Biochemist: Which surface does this 67-residue minibinder cover on its target, an arthropod BED-type domain-containing protein?

The target sequence: MGRKKKKLSKPWCWYCNREFDDEQILIQHQKAKHFKCSICHKKLFTGPGLAIHCMQVHKETIDKVPHALPHRNSIDIEIYGIEGIPEQDLIQHEKQGSYNGNSDGNPHNTDSRTDKMAINY

The starting binder: PSEELEIKREMLRILRRYLARLERIKERMKRSGNYDPSKLRDIDEMIRDAAAFIRELEREIRELESQ

Predicted structure:
């Protein structure tokens, strides 16, 4: 069974990296986890939609998507399912599935062995 | 005064750009043949909500301008 992830990589959530079997499930996950208003519990469809709702309905400003990874919590980017994911983050996600060779000279050193040294910082 | 009015005018510009973006997304969906009825329903709800917010904000701005 060869590697099947080249163009069949599973839909995934940009905000939290979870993978899903189908985009409809991903969209429902995003609405429930990342685009739900904490005040009235309405589920919105996107980060900008959530921000607009909170400002217009509740007069509250939000600047971060809830429950998102720290580097992926921008309220301004338009993510809907798999649509709108920045290209570099698509590439990074695929690297987790297939090694693309980042070589600053290919140091076969040690990163995987630092856990053996457990005294890392 | 003018700071509140300017903030609302800026929000109106943001909402109008957002609505225009939603309309473009809807058109791309329909043209590409990649249109799932549920996605189309979602985008239509977003458009309807944005239009309603624009209408309400326009009313608020008119009220402030009349003061």
């Amino acid at each position: 069974m060869g590697r099947k992830k080249k163009k069949l990589s599973k839909p995934w959530c940009w905000y939290c990296n979870r993978e899903f079997d189908d985009e409809q499930i991903l969209i429902q996950h995003q609405k429930a986890k990342h685009f739900k208003c904490s005040i009235c519990h309405k589920k919105l469809f996107t980060g900008p939609g959530l921000a607009i709702h909170c400002m217009q309905v509740h007069k509250e400003t939000i600047d971060k998507v809830p429950h998102a990874l720290p580097h992926r919590n921008s309220i301004d980017i338009e993510i809907y399912g798999i649509e709108g994911i920045p290209e570099q983050d698509l590439i990074q996600h695929e690297k987790q599935g297939s090694y693309n060779g980042n070589s600053d000279g290919n140091p076969h050193n040690t990163d995987s062995r630092t856990d053996k040294m457990a005294i890392n910082y | 005064p003018s700071e509140e009015l300017e903030i609302k005018r800026e929000m109106l510009r943001i909402l109008r750009r957002y609505l225009a973006r939603l309309e473009r997304i809807k058109e791309r969906m329909k043209r590409s043949g990649n249109y799932d009825p549920s996605k189309l329903r979602d985008i239509d709800e977003m458009i309807r909500d944005a239009a309603a917010f624009i209408r309400e904000l326009e009313r608020e701005i008119r009220e402030l301008e009349s003061q």

Structural biologist: Its two helices cover a helical patch around target Ile52 and two aromatic loop residues, Phe45 and Tyr80, with the acidic Glu23 and Glu78 nearby. All structures and outcomes here are computed predictions, not measurements.

Biochemist: Would you expect swapping the binder's methionine 46 to isoleucine to loosen its hold?

Structural biologist: Yes, the predicted hold loosens greatly. Met46, in helix 2, rests against target Phe45 and Tyr80, and the variant cannot be placed reliably. A flexible, unbranched chain may fit those rings best.

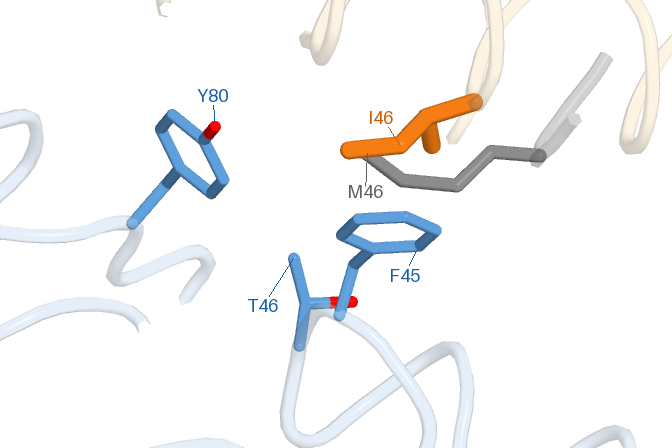
Methionine 46 to isoleucine, with the old side chain gray, the new orange, and target Phe45, Thr46 and Tyr80 blue. Only one of the repeated predictions is pictured each time, with dashes for its possible hydrogen bonds; the discussion ignores those that don't recur across predictions.

Biochemist: Do leucine 15 to lysine, arginine 21 to glutamate and phenylalanine 53 to leucine bring stronger binding?

Structural biologist: No, predicted binding weakens sharply, leaving no dependable pose. Originally, binder Leu15 and Phe53 touch target Ile52, while Arg21 forms a salt bridge with target Glu78. Charge repulsion or lost hydrophobic contact could be responsible.

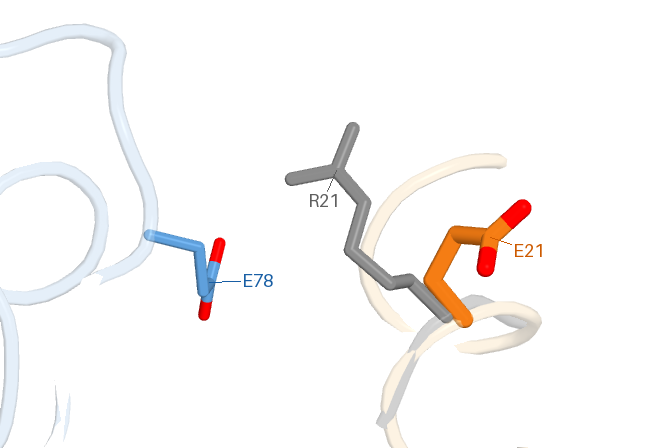
Arginine 21 to glutamate near target Glu78, with the variant overlaid on the earlier pose.

Biochemist: Should I prioritize aspartate 42 to glycine?

Structural biologist: No, expected binding falls steeply, and the placement becomes uncertain. Asp42 touches target Phe45 and hydrogen-bonds to Tyr80. Glycine removes that side chain and may also destabilize helix 2.

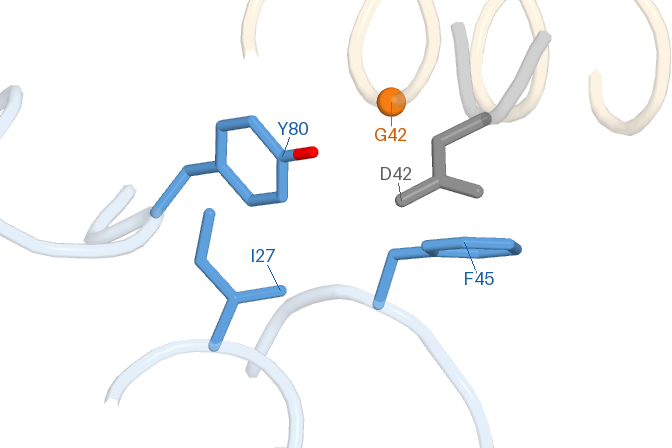
Aspartate 42 to glycine beside target Ile27, Phe45 and Tyr80.

Biochemist: Is the variant with leucine 15 to phenylalanine, tyrosine 18 to arginine and arginine 21 to histidine predicted to strengthen or weaken binding?

Structural biologist: It is predicted to weaken it greatly. Phe15 retains contact with target Ile52, but position 18 loses it and takes over position 21's salt bridge to target Glu78. The binder shifts, and no single swap can be blamed.

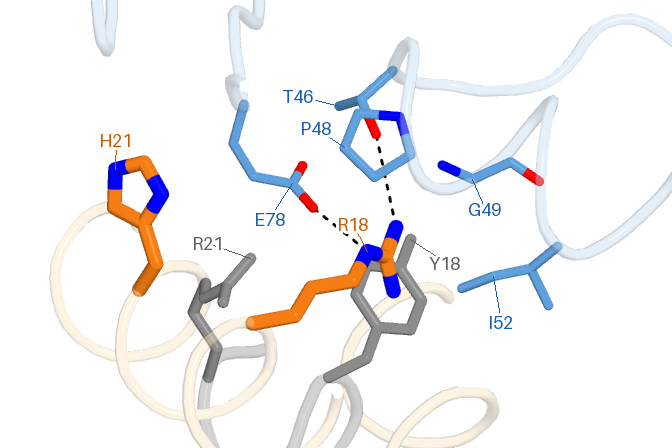
Tyrosine 18 to arginine and arginine 21 to histidine near target Pro48, Ile52 and Glu78.

Biochemist: In the model, do leucine 22 to tryptophan, methionine 46 to tyrosine and glutamate 60 to asparagine tighten or loosen the complex?

Structural biologist: The modelled complex loosens greatly, with no trustworthy arrangement. Leu22 only grazes target Glu78, and Glu60 has no steady partner. Two bulky rings, one replacing Met46, might crowd the target's aromatic patch.

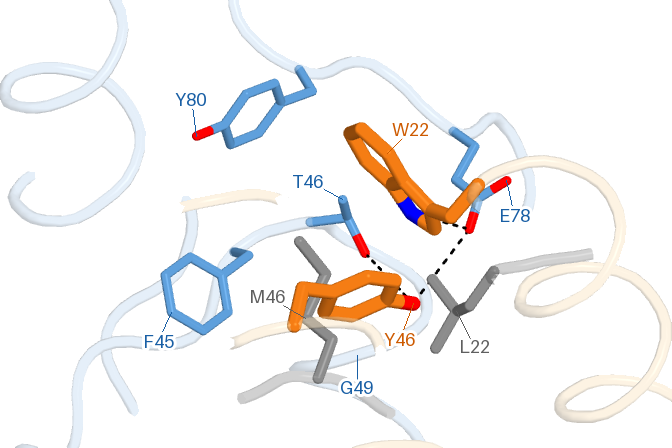
Methionine 46 to tyrosine and leucine 22 to tryptophan near target Phe45, Glu78 and Tyr80.

Biochemist: Would you expect glutamate 45 to lysine to loosen the hold?

Structural biologist: Yes, the predicted hold is far looser. Lysine still touches target Phe45, but the binder shifts and its Phe53 loses target Val57. The contacts don't show why reversing this charge costs so much.

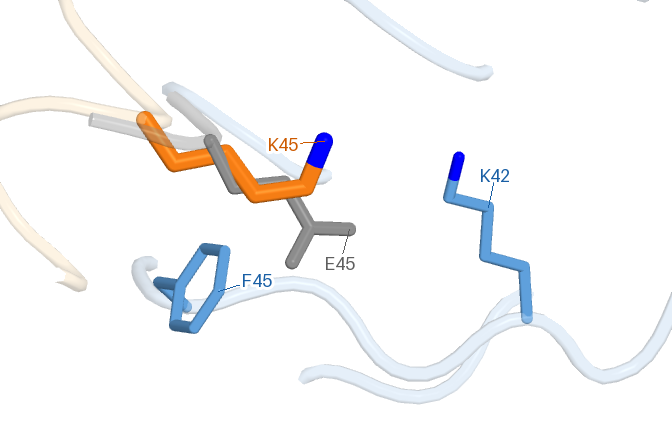
Glutamate 45 to lysine beside target Lys42 and Phe45.

Biochemist: Does combining that swap with aspartate 36 to asparagine and lysine 39 to glutamine give stronger binding?

Structural biologist: No, predicted binding is much weaker and the pose unresolved. Originally, the binder's loop residue Asp36 hydrogen-bonds to target Gln24, and Lys39 pairs with target Glu23. Since the lysine at 45 is harmful alone, the other swaps' effects are unclear.

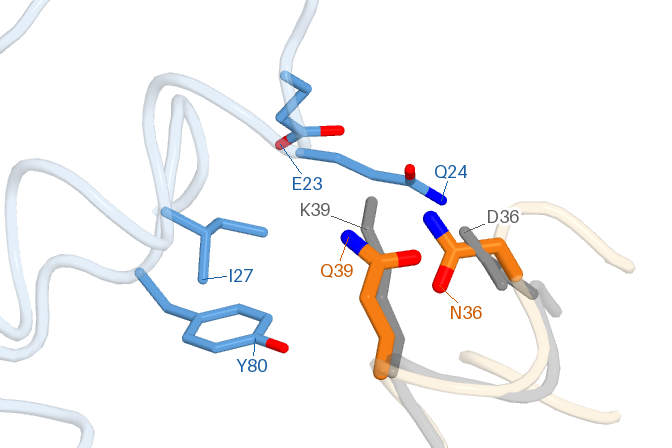
Lysine 39 to glutamine and aspartate 36 to asparagine near target Glu23 and Gln24, overlaid on the earlier pose.

Biochemist: Should I prioritize lysine 39 to serine?

Structural biologist: No, expected binding drops sharply. Serine gives up the salt bridge to target Glu23 and the contact with Tyr80, merely brushing Lys31 and Phe45 as the binder shifts. Lysine's reach and charge probably both matter.

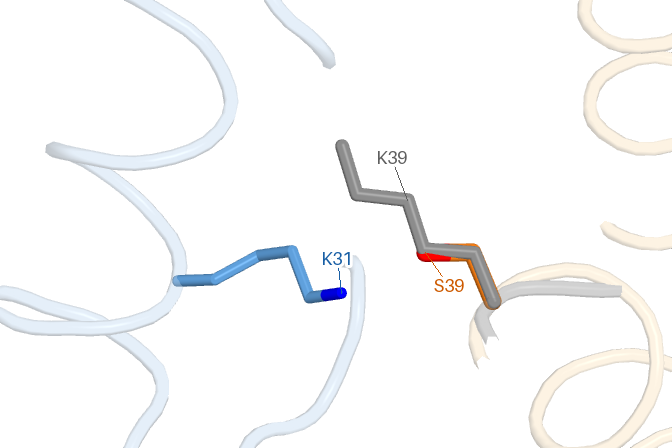
Lysine 39 to serine near target Lys31, with the old binder overlaid on the new pose.

Biochemist: Are isoleucine 7 to methionine, isoleucine 14 to tyrosine and leucine 57 to isoleucine predicted to strengthen or weaken binding?

Structural biologist: They are predicted to strengthen it, and this variant replaces the start as the current lead. Tyr14, in helix 1, reaches target Ile52, where isoleucine has no steady contact. Position 7 stays unengaged and 57 still grazes target Gln56. The ring is a plausible contributor, though it isn't tested alone.

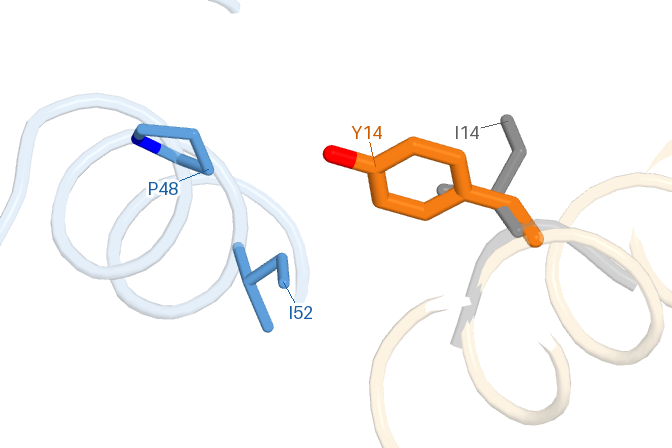
Isoleucine 14 to tyrosine beside target Pro48 and Ile52.

Biochemist: Does isoleucine 25 to arginine tighten or loosen the modelled complex?

Structural biologist: It tightens in the model, so the swap is kept. Unlike isoleucine, arginine reaches the target, forming a salt bridge with Glu83; its long, positive chain apparently suits this acidic stretch. Binder Arg17 also gains a bridge to target Asp115.

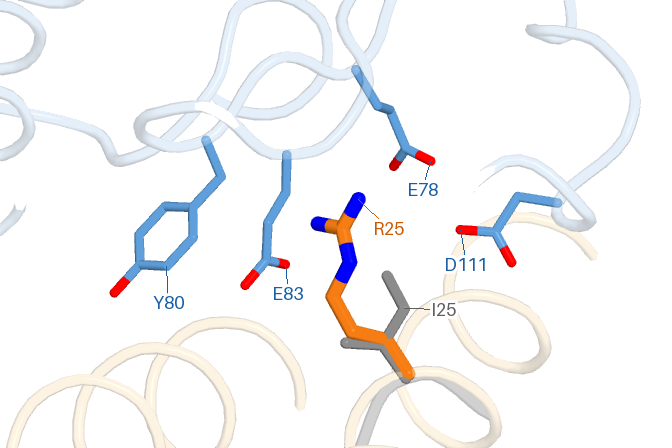
Isoleucine 25 to arginine near target Glu78 and Glu83, with the old binder overlaid on the new pose.

Biochemist: Would you expect aspartate 49 to glutamate to loosen the hold?

Structural biologist: No, the predicted hold is about the same, and the current lead stays. The longer acid gains a salt bridge to target Lys42, while binder Met11 loses target Ile119. Exposed salt bridges often add little, because water already satisfies both charges.

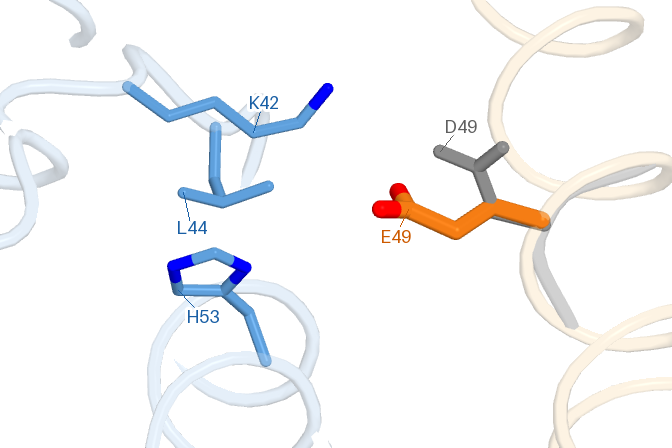
Aspartate 49 to glutamate near target Lys42, Leu44 and His53.

Biochemist: Does that swap plus alanine 51 to leucine and phenylalanine 53 to tyrosine bring stronger binding?

Structural biologist: No, predicted binding roughly matches the current lead's, so none is kept. The bridge to target Lys42 recurs, binder Leu51 finds no partner, and Tyr53 keeps target Ile52 and Gln56 but loses Val57.

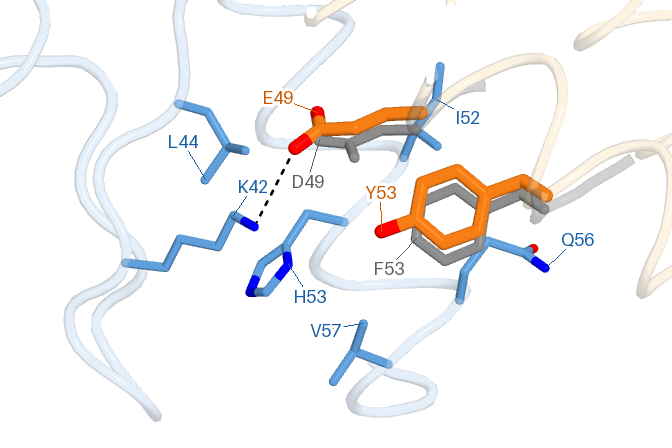
Phenylalanine 53 to tyrosine and aspartate 49 to glutamate near target Lys42, Ile52 and Gln56.

Biochemist: Should I prioritize leucine 15 to threonine, aspartate 36 to threonine and phenylalanine 53 to tyrosine?

Structural biologist: Yes, expected binding rises, making this the current lead. Positions 15 and 53 keep their partners, including target Ile52, while 36 loses its hydrogen bond to target Gln24. Binder Tyr14 gains contact with target Pro48 and a hydrogen bond to Asp76. The benefit may be indirect, and no single swap can be credited.

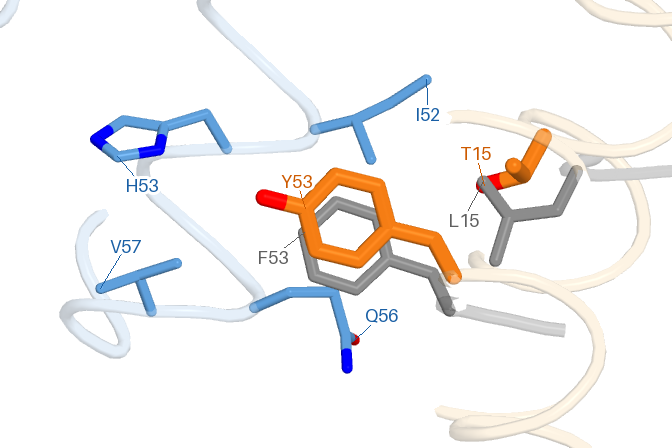
Phenylalanine 53 to tyrosine and leucine 15 to threonine near target Ile52, Gln56 and Val57.

Biochemist: Are glutamate 10 to aspartate, methionine 11 to phenylalanine and aspartate 42 to glutamate predicted to strengthen or weaken binding?

Structural biologist: Neither; predicted binding stays about level, so the current lead stands. Asp10 has no steady partner, and Phe11 trades target Met117 for Gln56. Glu42 preserves the hydrogen bond to target Tyr80 and adds a salt bridge to Lys31.

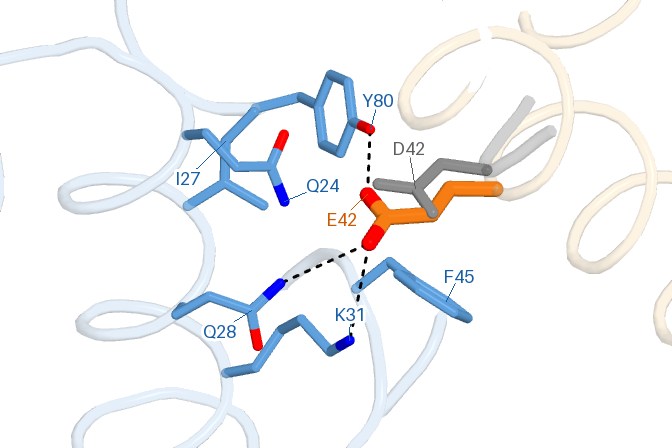
Aspartate 42 to glutamate near target Lys31, Phe45 and Tyr80.

Biochemist: Do methionine 11 to leucine, arginine 13 to methionine and asparagine 34 to glycine tighten or loosen the modelled complex?

Structural biologist: Neither; modelled binding is essentially unchanged, and they aren't retained. Leu11 still meets target Ile52 and Met55, suggesting that several hydrophobic side chains serve here. Positions 13 and 34 remain unengaged.

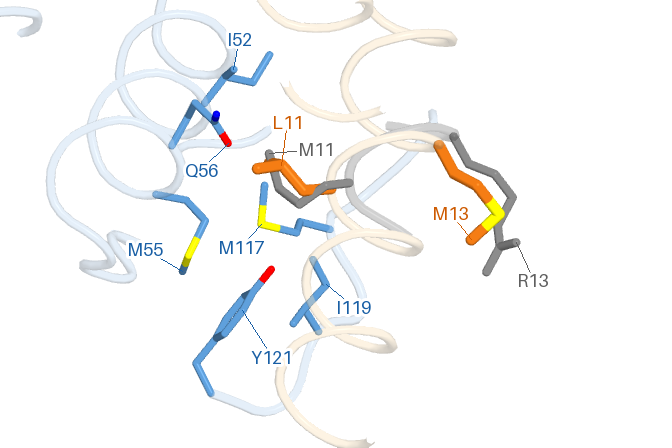
Methionine 11 to leucine and arginine 13 to methionine, with target Ile52, Met55 and Gln56.

Biochemist: Would you expect glutamate 10 to serine, methionine 46 to tyrosine and glutamate 60 to aspartate to loosen the hold?

Structural biologist: Yes, the predicted hold loosens greatly. Tyr46 leaves target Tyr80, touching Leu44 and Phe45 and hydrogen-bonding to the Lys43 backbone. The binder shifts, and its Tyr18 and Arg25 lose contacts with target Glu78. Positions 10 and 60 lose only glancing contacts, so suspicion falls on 46.

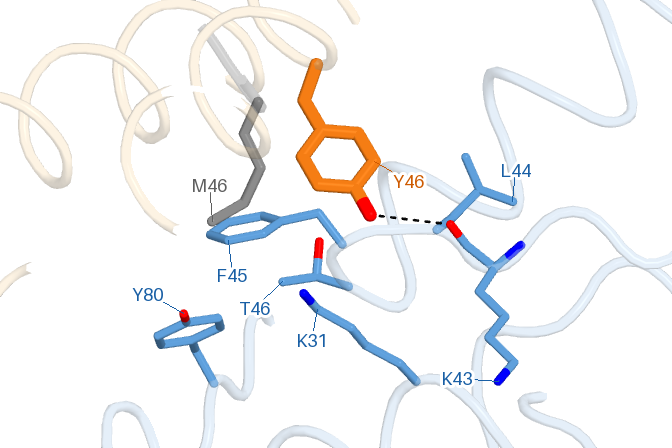
Methionine 46 to tyrosine near target Lys43, Leu44, Phe45 and Tyr80.

Biochemist: Do tyrosine 14 to phenylalanine, aspartate 42 to glutamate and glutamate 45 to aspartate bring stronger binding than the current lead's?

Structural biologist: No, predicted binding weakens. Lacking the hydroxyl, Phe14 loses the hydrogen bond to target Asp76, and the shorter Asp45 no longer reaches target Phe45. Either loss could matter; Glu42 makes the same contacts as in the earlier neutral variant.

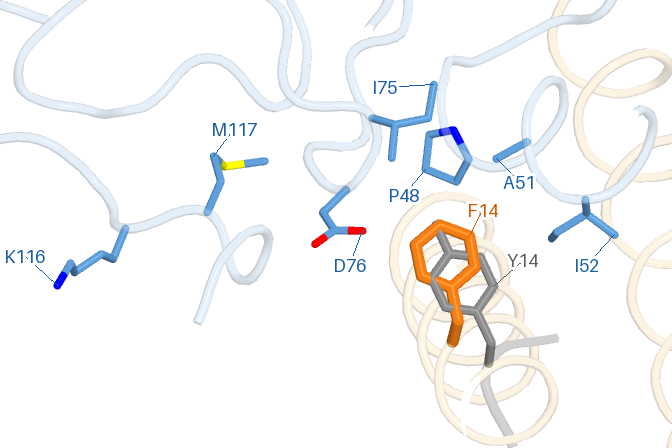
Tyrosine 14 to phenylalanine near target Pro48, Ile52 and Asp76.

Biochemist: Which design comes out best overall?

Structural biologist: The current lead, carrying Met7, Tyr14, Thr15, Arg25, Thr36, Tyr53 and Ile57. It is predicted to bind far better than the start, with a confidently modelled interface.

Its sequence: PSEELEMKREMLRYTRRYLARLERRKERMKRSGNYTPSKLRDIDEMIRDAAAYIREIEREIRELESQ

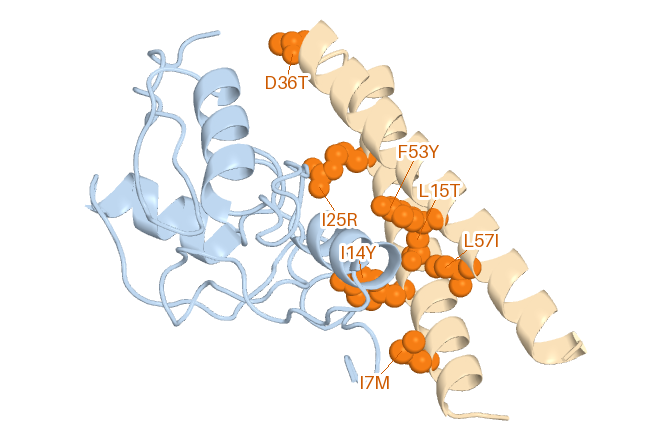
The final complex, with the target pale blue, the binder pale orange and side chains that differ from the start as orange spheres.

Biochemist: So what does this target want from a binder?

Structural biologist: The predictions favor covering target Ile52 with a hydrophobic residue at binder position 11, tyrosines at 14 and 18, and an aromatic ring at 53, with Tyr14 also hydrogen-bonding to target Asp76. Arginines at 17, 21 and 25 complement the target's acidic Asp115, Glu78 and Glu83.

Around target Phe45 and Tyr80, they favor binder methionine at 46, an acid at 42, glutamate at 45 and lysine at 39, which pairs with target Glu23. They argue against isoleucine or probably tyrosine at 46, glycine at 42, lysine at 45 and serine at 39, and against assuming that every added salt bridge helps.